# Minibinder design against an ascorbate-specific PTS EIIA component

A histidine at the end of a strand, flanked by helices and loops, marked the binding site on the ascorbate-specific PTS system EIIA component from Chloroflexota. The starting minibinder had 76 residues and met the site with three helices. All structures and binding outcomes here were computed predictions, and none was checked by experiment.

Target sequence: MMLRDLLTKDTILLNVKARDWENVTDIAGKMLLDTDAIEPHYIEAMKDTIRQLGPYVVIAPGIALLHSRPVNDVKRICMSLVTLDPPIKFGHPNNDPVKIVVALGGVDENSHMDALMEIANILSEEENITKIIAATTVEDIFILFQG

Starting binder sequence: MKATIKKLKKMWERAEKKGTAGPALAMIILLEFLIENPEAPKKEVFEYNDRVLEARDAGDNERIKEVMDEFFERYA

This is the structural model for those sequences.
Amino acid sequence: MMLRDLLTKDTILLNVKARDWENVTDIAGKMLLDTDAIEPHYIEAMKDTIRQLGPYVVIAPGIALLHSRPVNDVKRICMSLVTLDPPIKFGHPNNDPVKIVVALGGVDENSHMDALMEIANILSEEENITKIIAATTVEDIFILFQG
Amino acid sequence: MKATIKKLKKMWERAEKKGTAGPALAMIILLEFLIENPEAPKKEVFEYNDRVLEARDAGDNERIKEVMDEFFERYA
Repeated sequence: MMLRDLLTKDTILLNVKARDWENVTDIAGKMLLDTDAIEPHYIEAMKDTIRQLGPYVVIAPGIALLHSRPVNDVKRICMSLVTLDPPIKFGHPNNDPVKIVVALGGVDENSHMDALMEIANILSEEENITKIIAATTVEDIFILFQG
Repeated sequence: MKATIKKLKKMWERAEKKGTAGPALAMIILLEFLIENPEAPKKEVFEYNDRVLEARDAGDNERIKEVMDEFFERYA
């Protein structure tokens, strides 16, 4: 299962105006819920993870990775991507403000780990981050994740 | 924690072979460790995270590797 197989027009939302990190988590999680990939509690689980781990969910300049491991709340491996305009503070002293939010739901370790590896690969290139922020269409995102 | 560490170390080693082991993956691994192990000493892991950030800001990829090797050994 490749990362590009998880992102669809129904799980990408660009240039979103959000109020705060809780609202961002609701937006990113709602897309997973609407595709029937998660139970509603998974959204609260992601928020609880952010409350407990704070700024460490912001894994690179401008990029937050949202997920949790209550496997009973995830029906299948899923991912959503949200870009934010204006950016939102999550509380990281060096990586804030956040412009890119990736929400991930996993049901098994192999596909979950492969997804994390691909996210890391894309984020290892600053040019990719710039292109995600500048994206105006879902196709702009698809091109980046197809490699 | 030992089973988690084994998997995360394998992930890091795969990335090292591909030349893609960098600060983003290090941050993802530390985050994944905390999420999968709620009993882990958060403060200790946060200190590894801070050391990765310092090394990233210095452009010191060898130091990032040293920090991650220490992390993997600490929780093995």

Each design was made from, and compared with, the best sequence up to that point, called the parent sequence. Residues belong to the binder unless marked as the target's.

Design 1. Swapping in M27Y and F46E gave a weaker predicted binder. On helix 2, Y27 lay against target I59 as the methionine had. On helix 3, E46 hydrogen-bonded to target Y56 but gave up the phenylalanine's contact with target L53, and D50 lost its bond to that tyrosine. A charge may have suited this hydrophobic patch poorly.

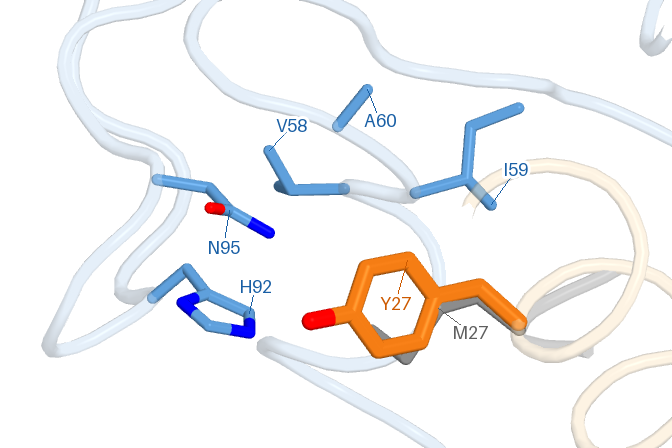
M27Y near target I59 and A60, with the old side chain gray, the new one orange and target residues blue. These views use one predicted model apiece and draw its polar contacts as dashes; the text goes by what most predictions agree on, which may be fewer bonds.

Design 2. R14G with E32V left the binder about as potent as the parent sequence in the prediction. Helix 1 lost the salt bridge from R14 to target D114. V32 still touched target L116 but could not hydrogen-bond to target H67 and H112. These polar contacts seemed dispensable here, although a new bond from T4 to target E109 may have compensated.

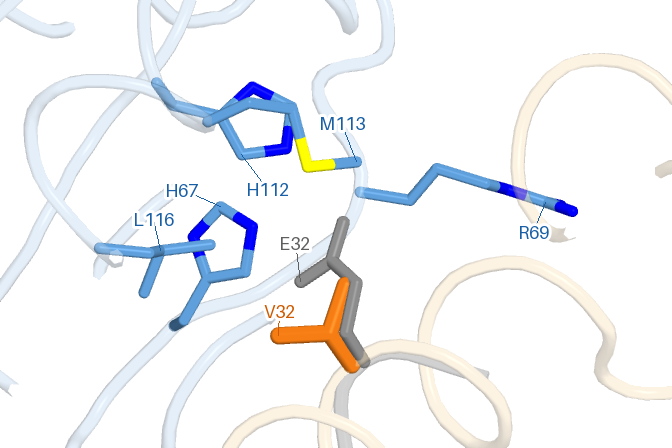
E32V near target H67, H112 and L116.

Design 3. E32K with L34Y appeared detrimental to modelled binding. K32 bonded to target H112 and the backbone of target E109, but not to target H67, and K7 lost its salt bridge to target E109. Y34 kept the leucine's contact with target L53. The lysine may have disturbed its neighbours, though the tyrosine could also have been responsible.

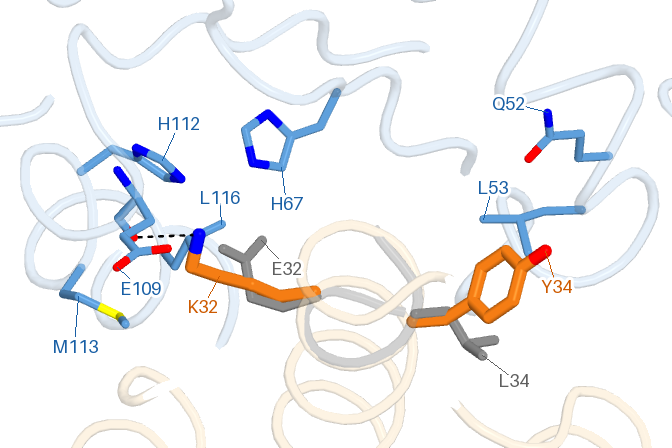
E32K and L34Y near target L53, H67, E109 and H112.

Design 4. The combination of R14F, I28K, L31F and D50T was predicted to destabilize the complex severely. No reliable binding arrangement emerged, so new contacts could not be read. In the parent sequence, I28 sat among target I59, L65, L116 and A120, and L31 against target V57 and L65. Burying a lysine or crowding in a ring there was a plausible cause.

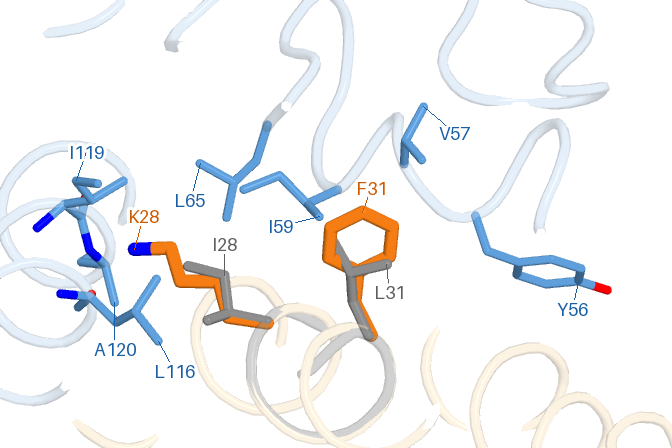
L31F and I28K overlaid on the parent pose, near target V57, I59, L65 and L116.

Design 5. After K7L, M27W, E32N and L34D, modelled binding moved sharply downward. L7 gave up the salt bridge to target E109, N32 only grazed the target histidines, and W27 spread over target I59 and A60. D34 put a charge where leucine had met target L53. Polar losses and that mismatch probably added up.

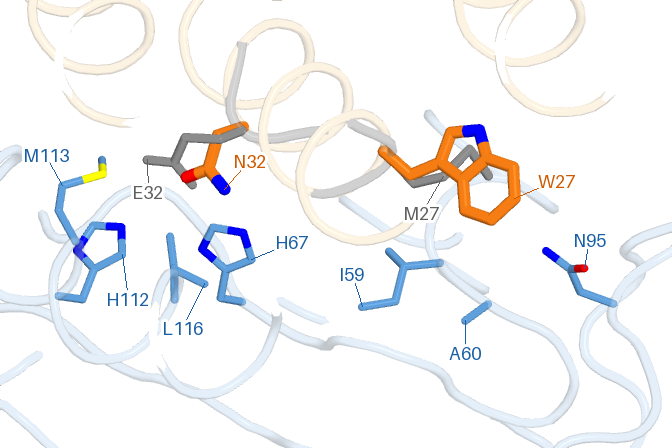
E32N and M27W near target I59, A60, H67 and H112.

Design 6. Introducing M27T and E36M gave a stronger predicted binder. T27 stayed against target I59 and added a hydrogen bond to its backbone. E36 had formed a salt bridge with target R69 but lay close to the like charge of target E109. M36 instead rested on target H67 and R69, presumably relieving that repulsion. Both changes entered the parent sequence.

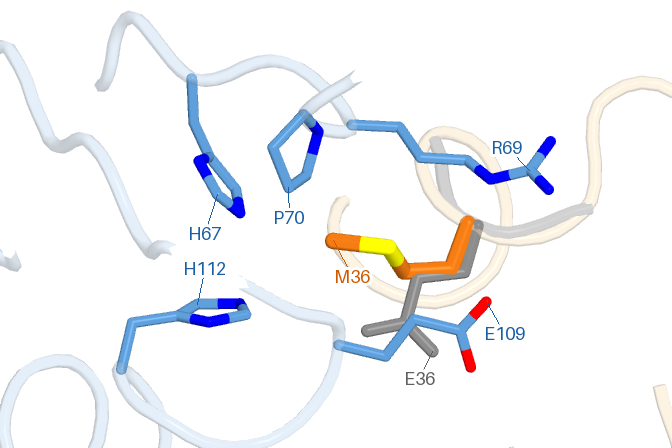
E36M near target H67, R69 and E109.

Design 7. M11P with R14A made the binder less potent in the prediction. P11 touched target M113 and M117 but no longer target L116, and A14 could not pair with target D114. Since losing R14 had been tolerated in design 2, the likelier cause was proline, which lacks the backbone NH needed within a helix.

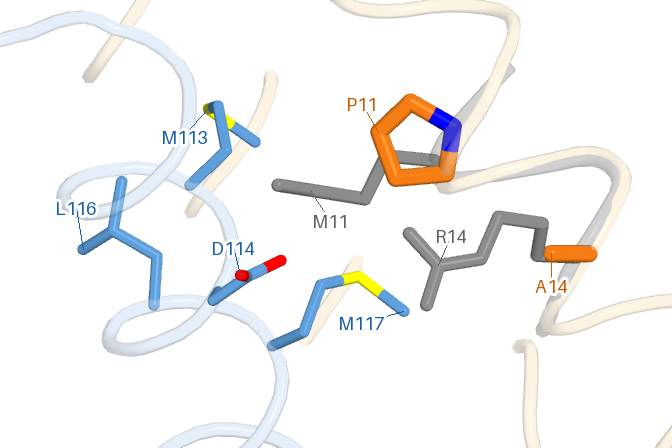
M11P and R14A near target M113, D114, L116 and M117.

Design 8. E32F, I35A, M36K and L53Q together appeared highly detrimental to predicted binding. I35 had nestled among target T49, H67, S68 and R69, which alanine hardly reached. F32 replaced hydrogen bonds to the target histidines with packing, and L31 came away from target V57 and L65. New polar links, K36 to target E109 and Q53 to target N95, apparently could not offset these losses.

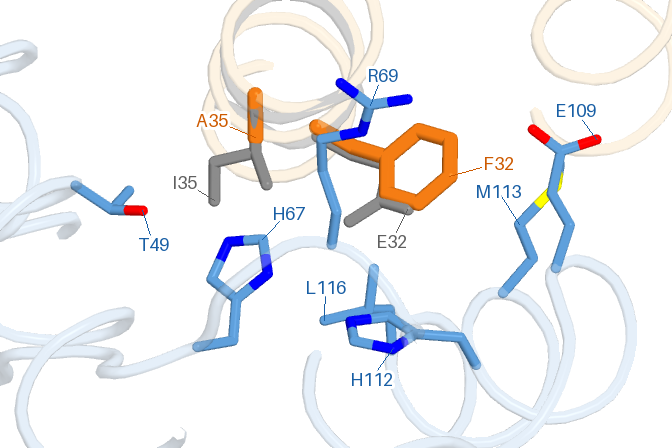
E32F and I35A near target T49, H67, R69 and H112.

Design 9. I28A with L31I destabilized the modelled complex. A28 only brushed target I59 and L116 and lost target A120, while I31 met target Y56 instead of target V57 and L65. The smaller side chain and the altered branching probably left the hydrophobic centre of the site underfilled.

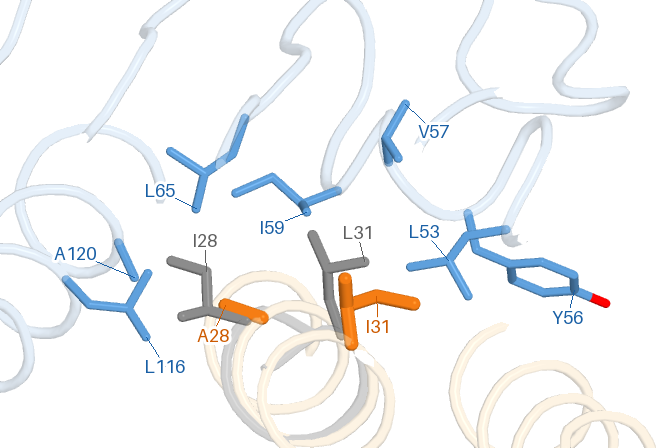
I28A and L31I near target Y56, V57, I59, L65 and L116.

Design 10. With A24I and L53V, computed binding moved upward. Near the start of helix 2, alanine had touched only target L123, whereas I24 also reached target A60 and A120, plausibly filling spare hydrophobic space. On helix 3, V53 settled against target N94, where the leucine had merely skimmed target H92 and N95. Both changes were carried forward.

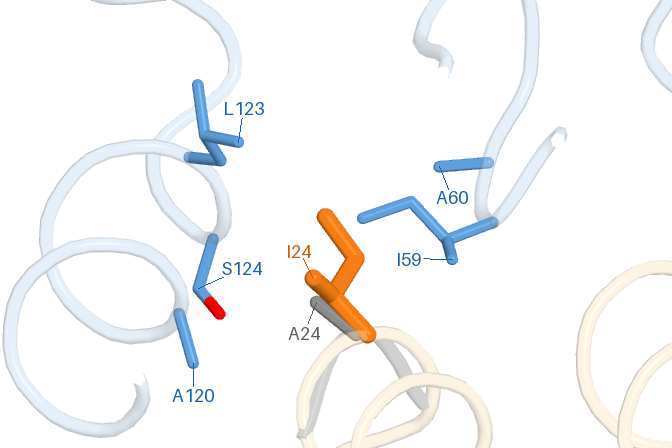
A24I near target A60, A120 and L123.

Design 11. Swapping in L25A, L31A, I35Q and F46Q gave a much weaker predicted binder. A25 largely withdrew from target M117 and A120, and A31 lost target V57 and L65. Q35 and Q46 made hydrogen bonds at target R69 and Y56, respectively, but packed against less of the target. The combined loss of hydrophobic surface probably outweighed those bonds.

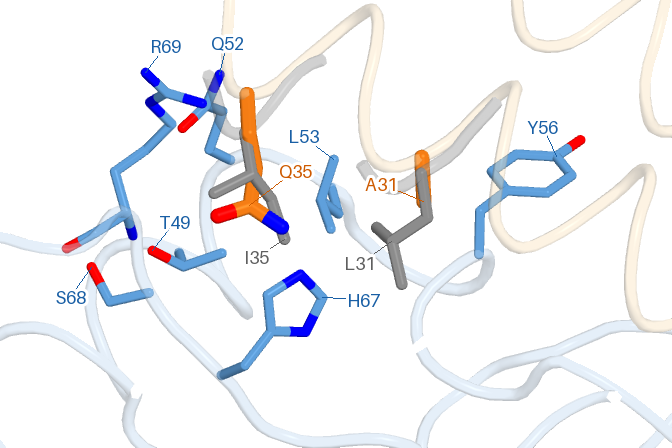
I35Q and L31A near target T49, Y56, H67 and R69.

Design 12. L31I with R56L lowered the binder's expected potency. As in design 9, I31 left target V57 and L65 for target Y56, suggesting that leucine's shape fitted better. L56 kept the arginine's contact with target P61 but lost its hydrogen bond to target N95, so either change could have contributed.

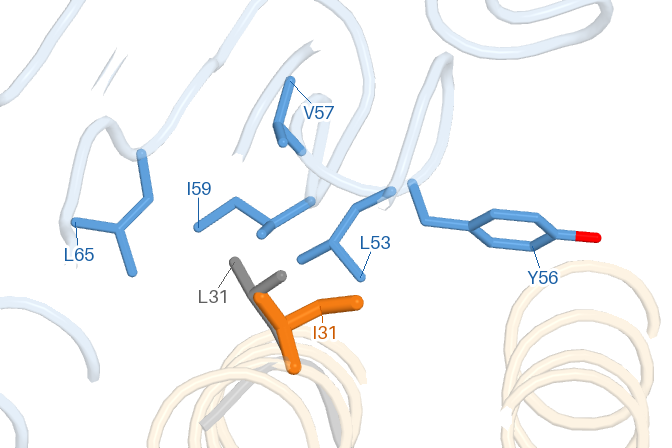
L31I near target Y56, V57 and L65.

Design 13. I5A with F46H appeared inconsequential for predicted binding. Position 5 made no lasting target contact before or after. H46 stayed against target Y56 but lost target L53, so a more polar ring seemed an adequate substitute. Neither change was adopted at this step.

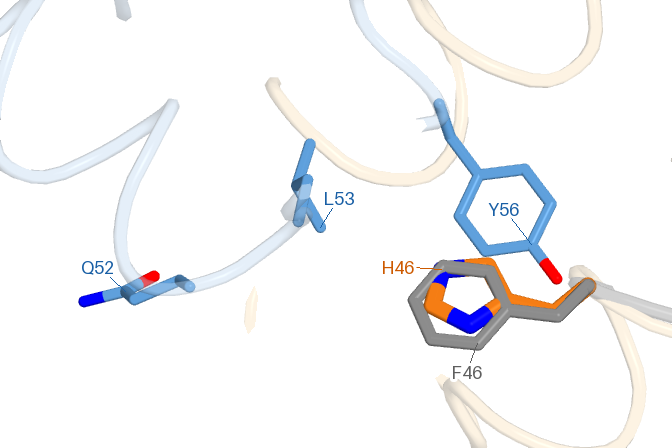
F46H near target L53 and Y56.

Design 14. The combination of I5A, E32D, K42I and F46H stabilized the modelled complex. D32 kept the hydrogen bonds to target H67 and H112 with a shorter side chain. I42 replaced lysine against target L53, which H46 and I35 also touched, and L31 gained target H67. Given design 13, the gain probably came from a snugger acid, a more hydrophobic residue 42, or both. This design became the parent sequence.

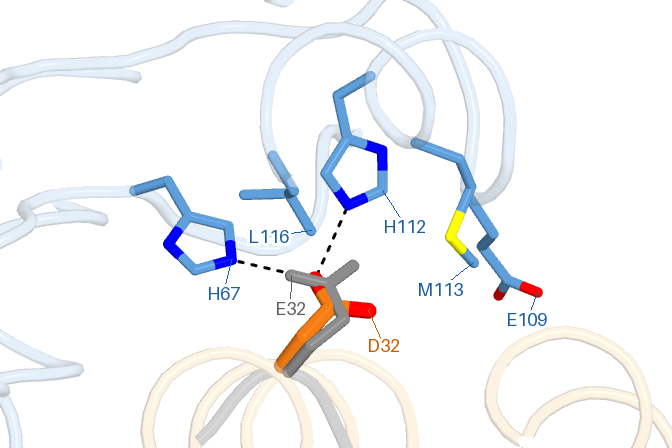
E32D near target H67, H112 and L116.

Design 15. After M11L and L25V, predicted binding moved downward. L11 kept the methionine's contacts with target M113 and M117, whereas the shorter V25 scarcely reached target A120, on which the leucine had rested. Lost reach at position 25 was the more visible explanation.

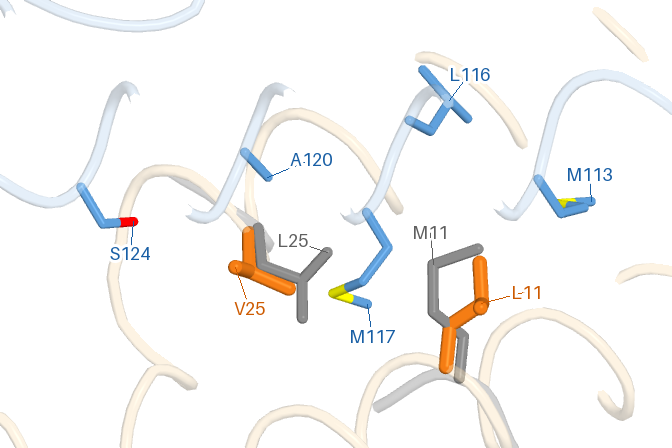
M11L and L25V near target M113, M117 and A120.

Design 16. Introducing K7R, I35L, M36L and P38R gave a weaker predicted binder. R7 gained a salt bridge to target E109, but L35 lost target L53 and R69, and L36 lost target R69, P70 and H112. In the loop after helix 2, R38 brought a positive charge close to target R69. Thinner packing and repulsion were both likely costs.

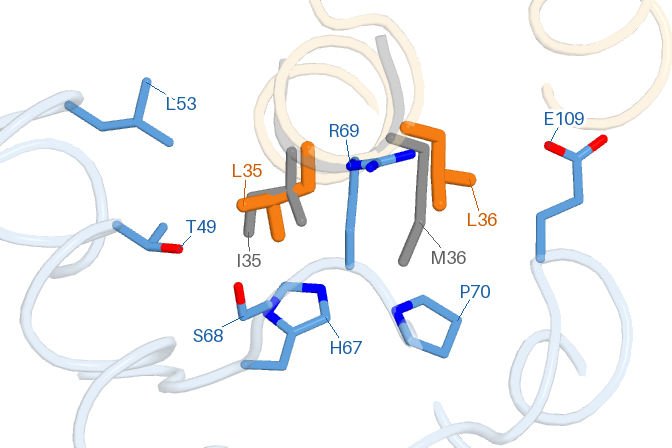
I35L and M36L near target H67, R69, P70 and E109.

Design 17. K7R with N49Q left expected potency about level with the parent sequence. R7 hydrogen-bonded to target N110 as the lysine had, and Q49 lay against target Y56 like the asparagine. These conservative changes preserved their contacts, although T27 lost its bond to the backbone of target I59. They were not kept.

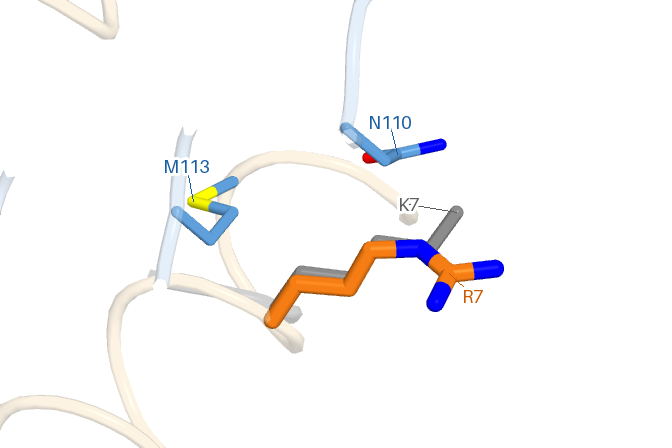
K7R near target N110 and M113.

Design 18. K18S, T20M, I35K and I42M together appeared highly detrimental to modelled binding. K35 hydrogen-bonded to target H67 but lost target S68 and R69, whose positive charge may have repelled it. M42 lost target L53. S18 hardly met the target, and new packing by M20 on target M117 and N121 apparently did not compensate.

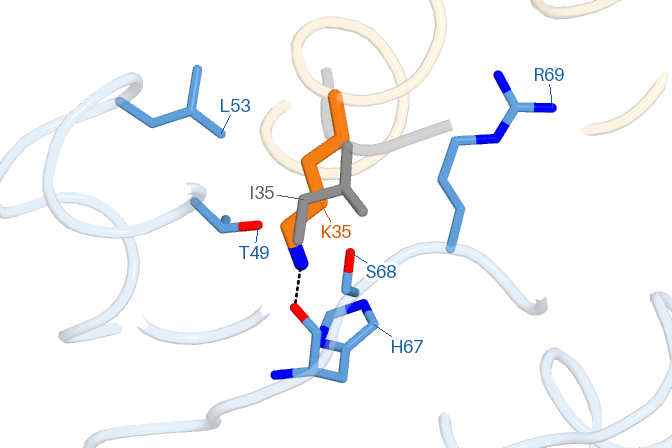
I35K near target H67, S68 and R69.

Design 19. L25F with D32E was predicted to destabilize the complex. F25 extended from target A120 to target M117 and N121, and E32 kept the bonds to the target histidines, while M11 lost target M113. The contacts did not clearly explain the decline, though the larger side chains may have fitted less closely.

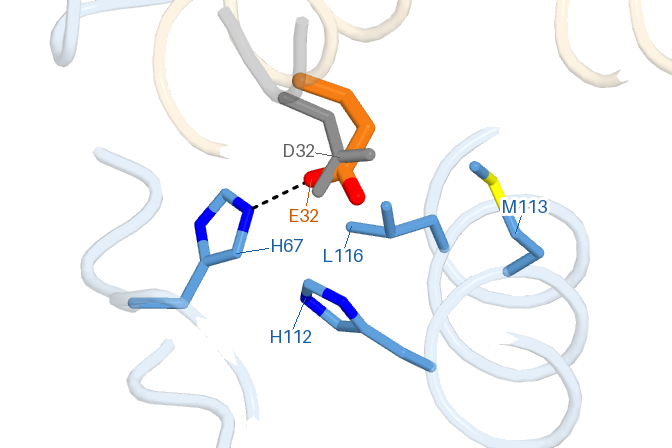
D32E near target H67, H112 and M113.

Design 14 was the best overall, with a confidently modelled interface and far better predicted binding than the start. It carried I5A, A24I, M27T, E32D, E36M, K42I, F46H and L53V.

Final binder sequence: MKATAKKLKKMWERAEKKGTAGPILATIILLDFLIMNPEAPIKEVHEYNDRVVEARDAGDNERIKEVMDEFFERYA

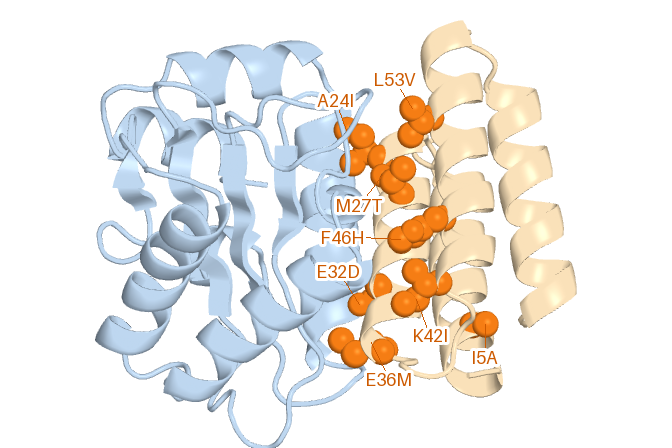
The final complex, with the target pale blue, the binder pale orange and side chains differing from the start as orange spheres.

For this target, the predictions favored an interface carried by closely fitting aliphatic side chains on helix 2, though no change was tested alone. I24, L25, I28 and L31 covered the hydrophobic surface formed by target V57, I59, A60, L65, L116, A120 and L123, and I35 filled the space beside target H67 and R69. Among polar residues, they favored threonine at 27 for the backbone of target I59 and a short acid at 32 for target H67 and H112, although valine was tolerated there earlier. Uncharged methionine suited position 36, between target R69 and E109.

On the flanks, the favored design put L8 and M11 against target M113, I42 and a ring at 46 against target L53, and R56 within bonding reach of target N95. Position 7 accepted lysine or arginine. The predictions argued against shrinking or rebranching the central aliphatic residues, putting charges against hydrophobic patches, placing positive residues at 35 or 38 near target R69, and introducing proline within helix 1.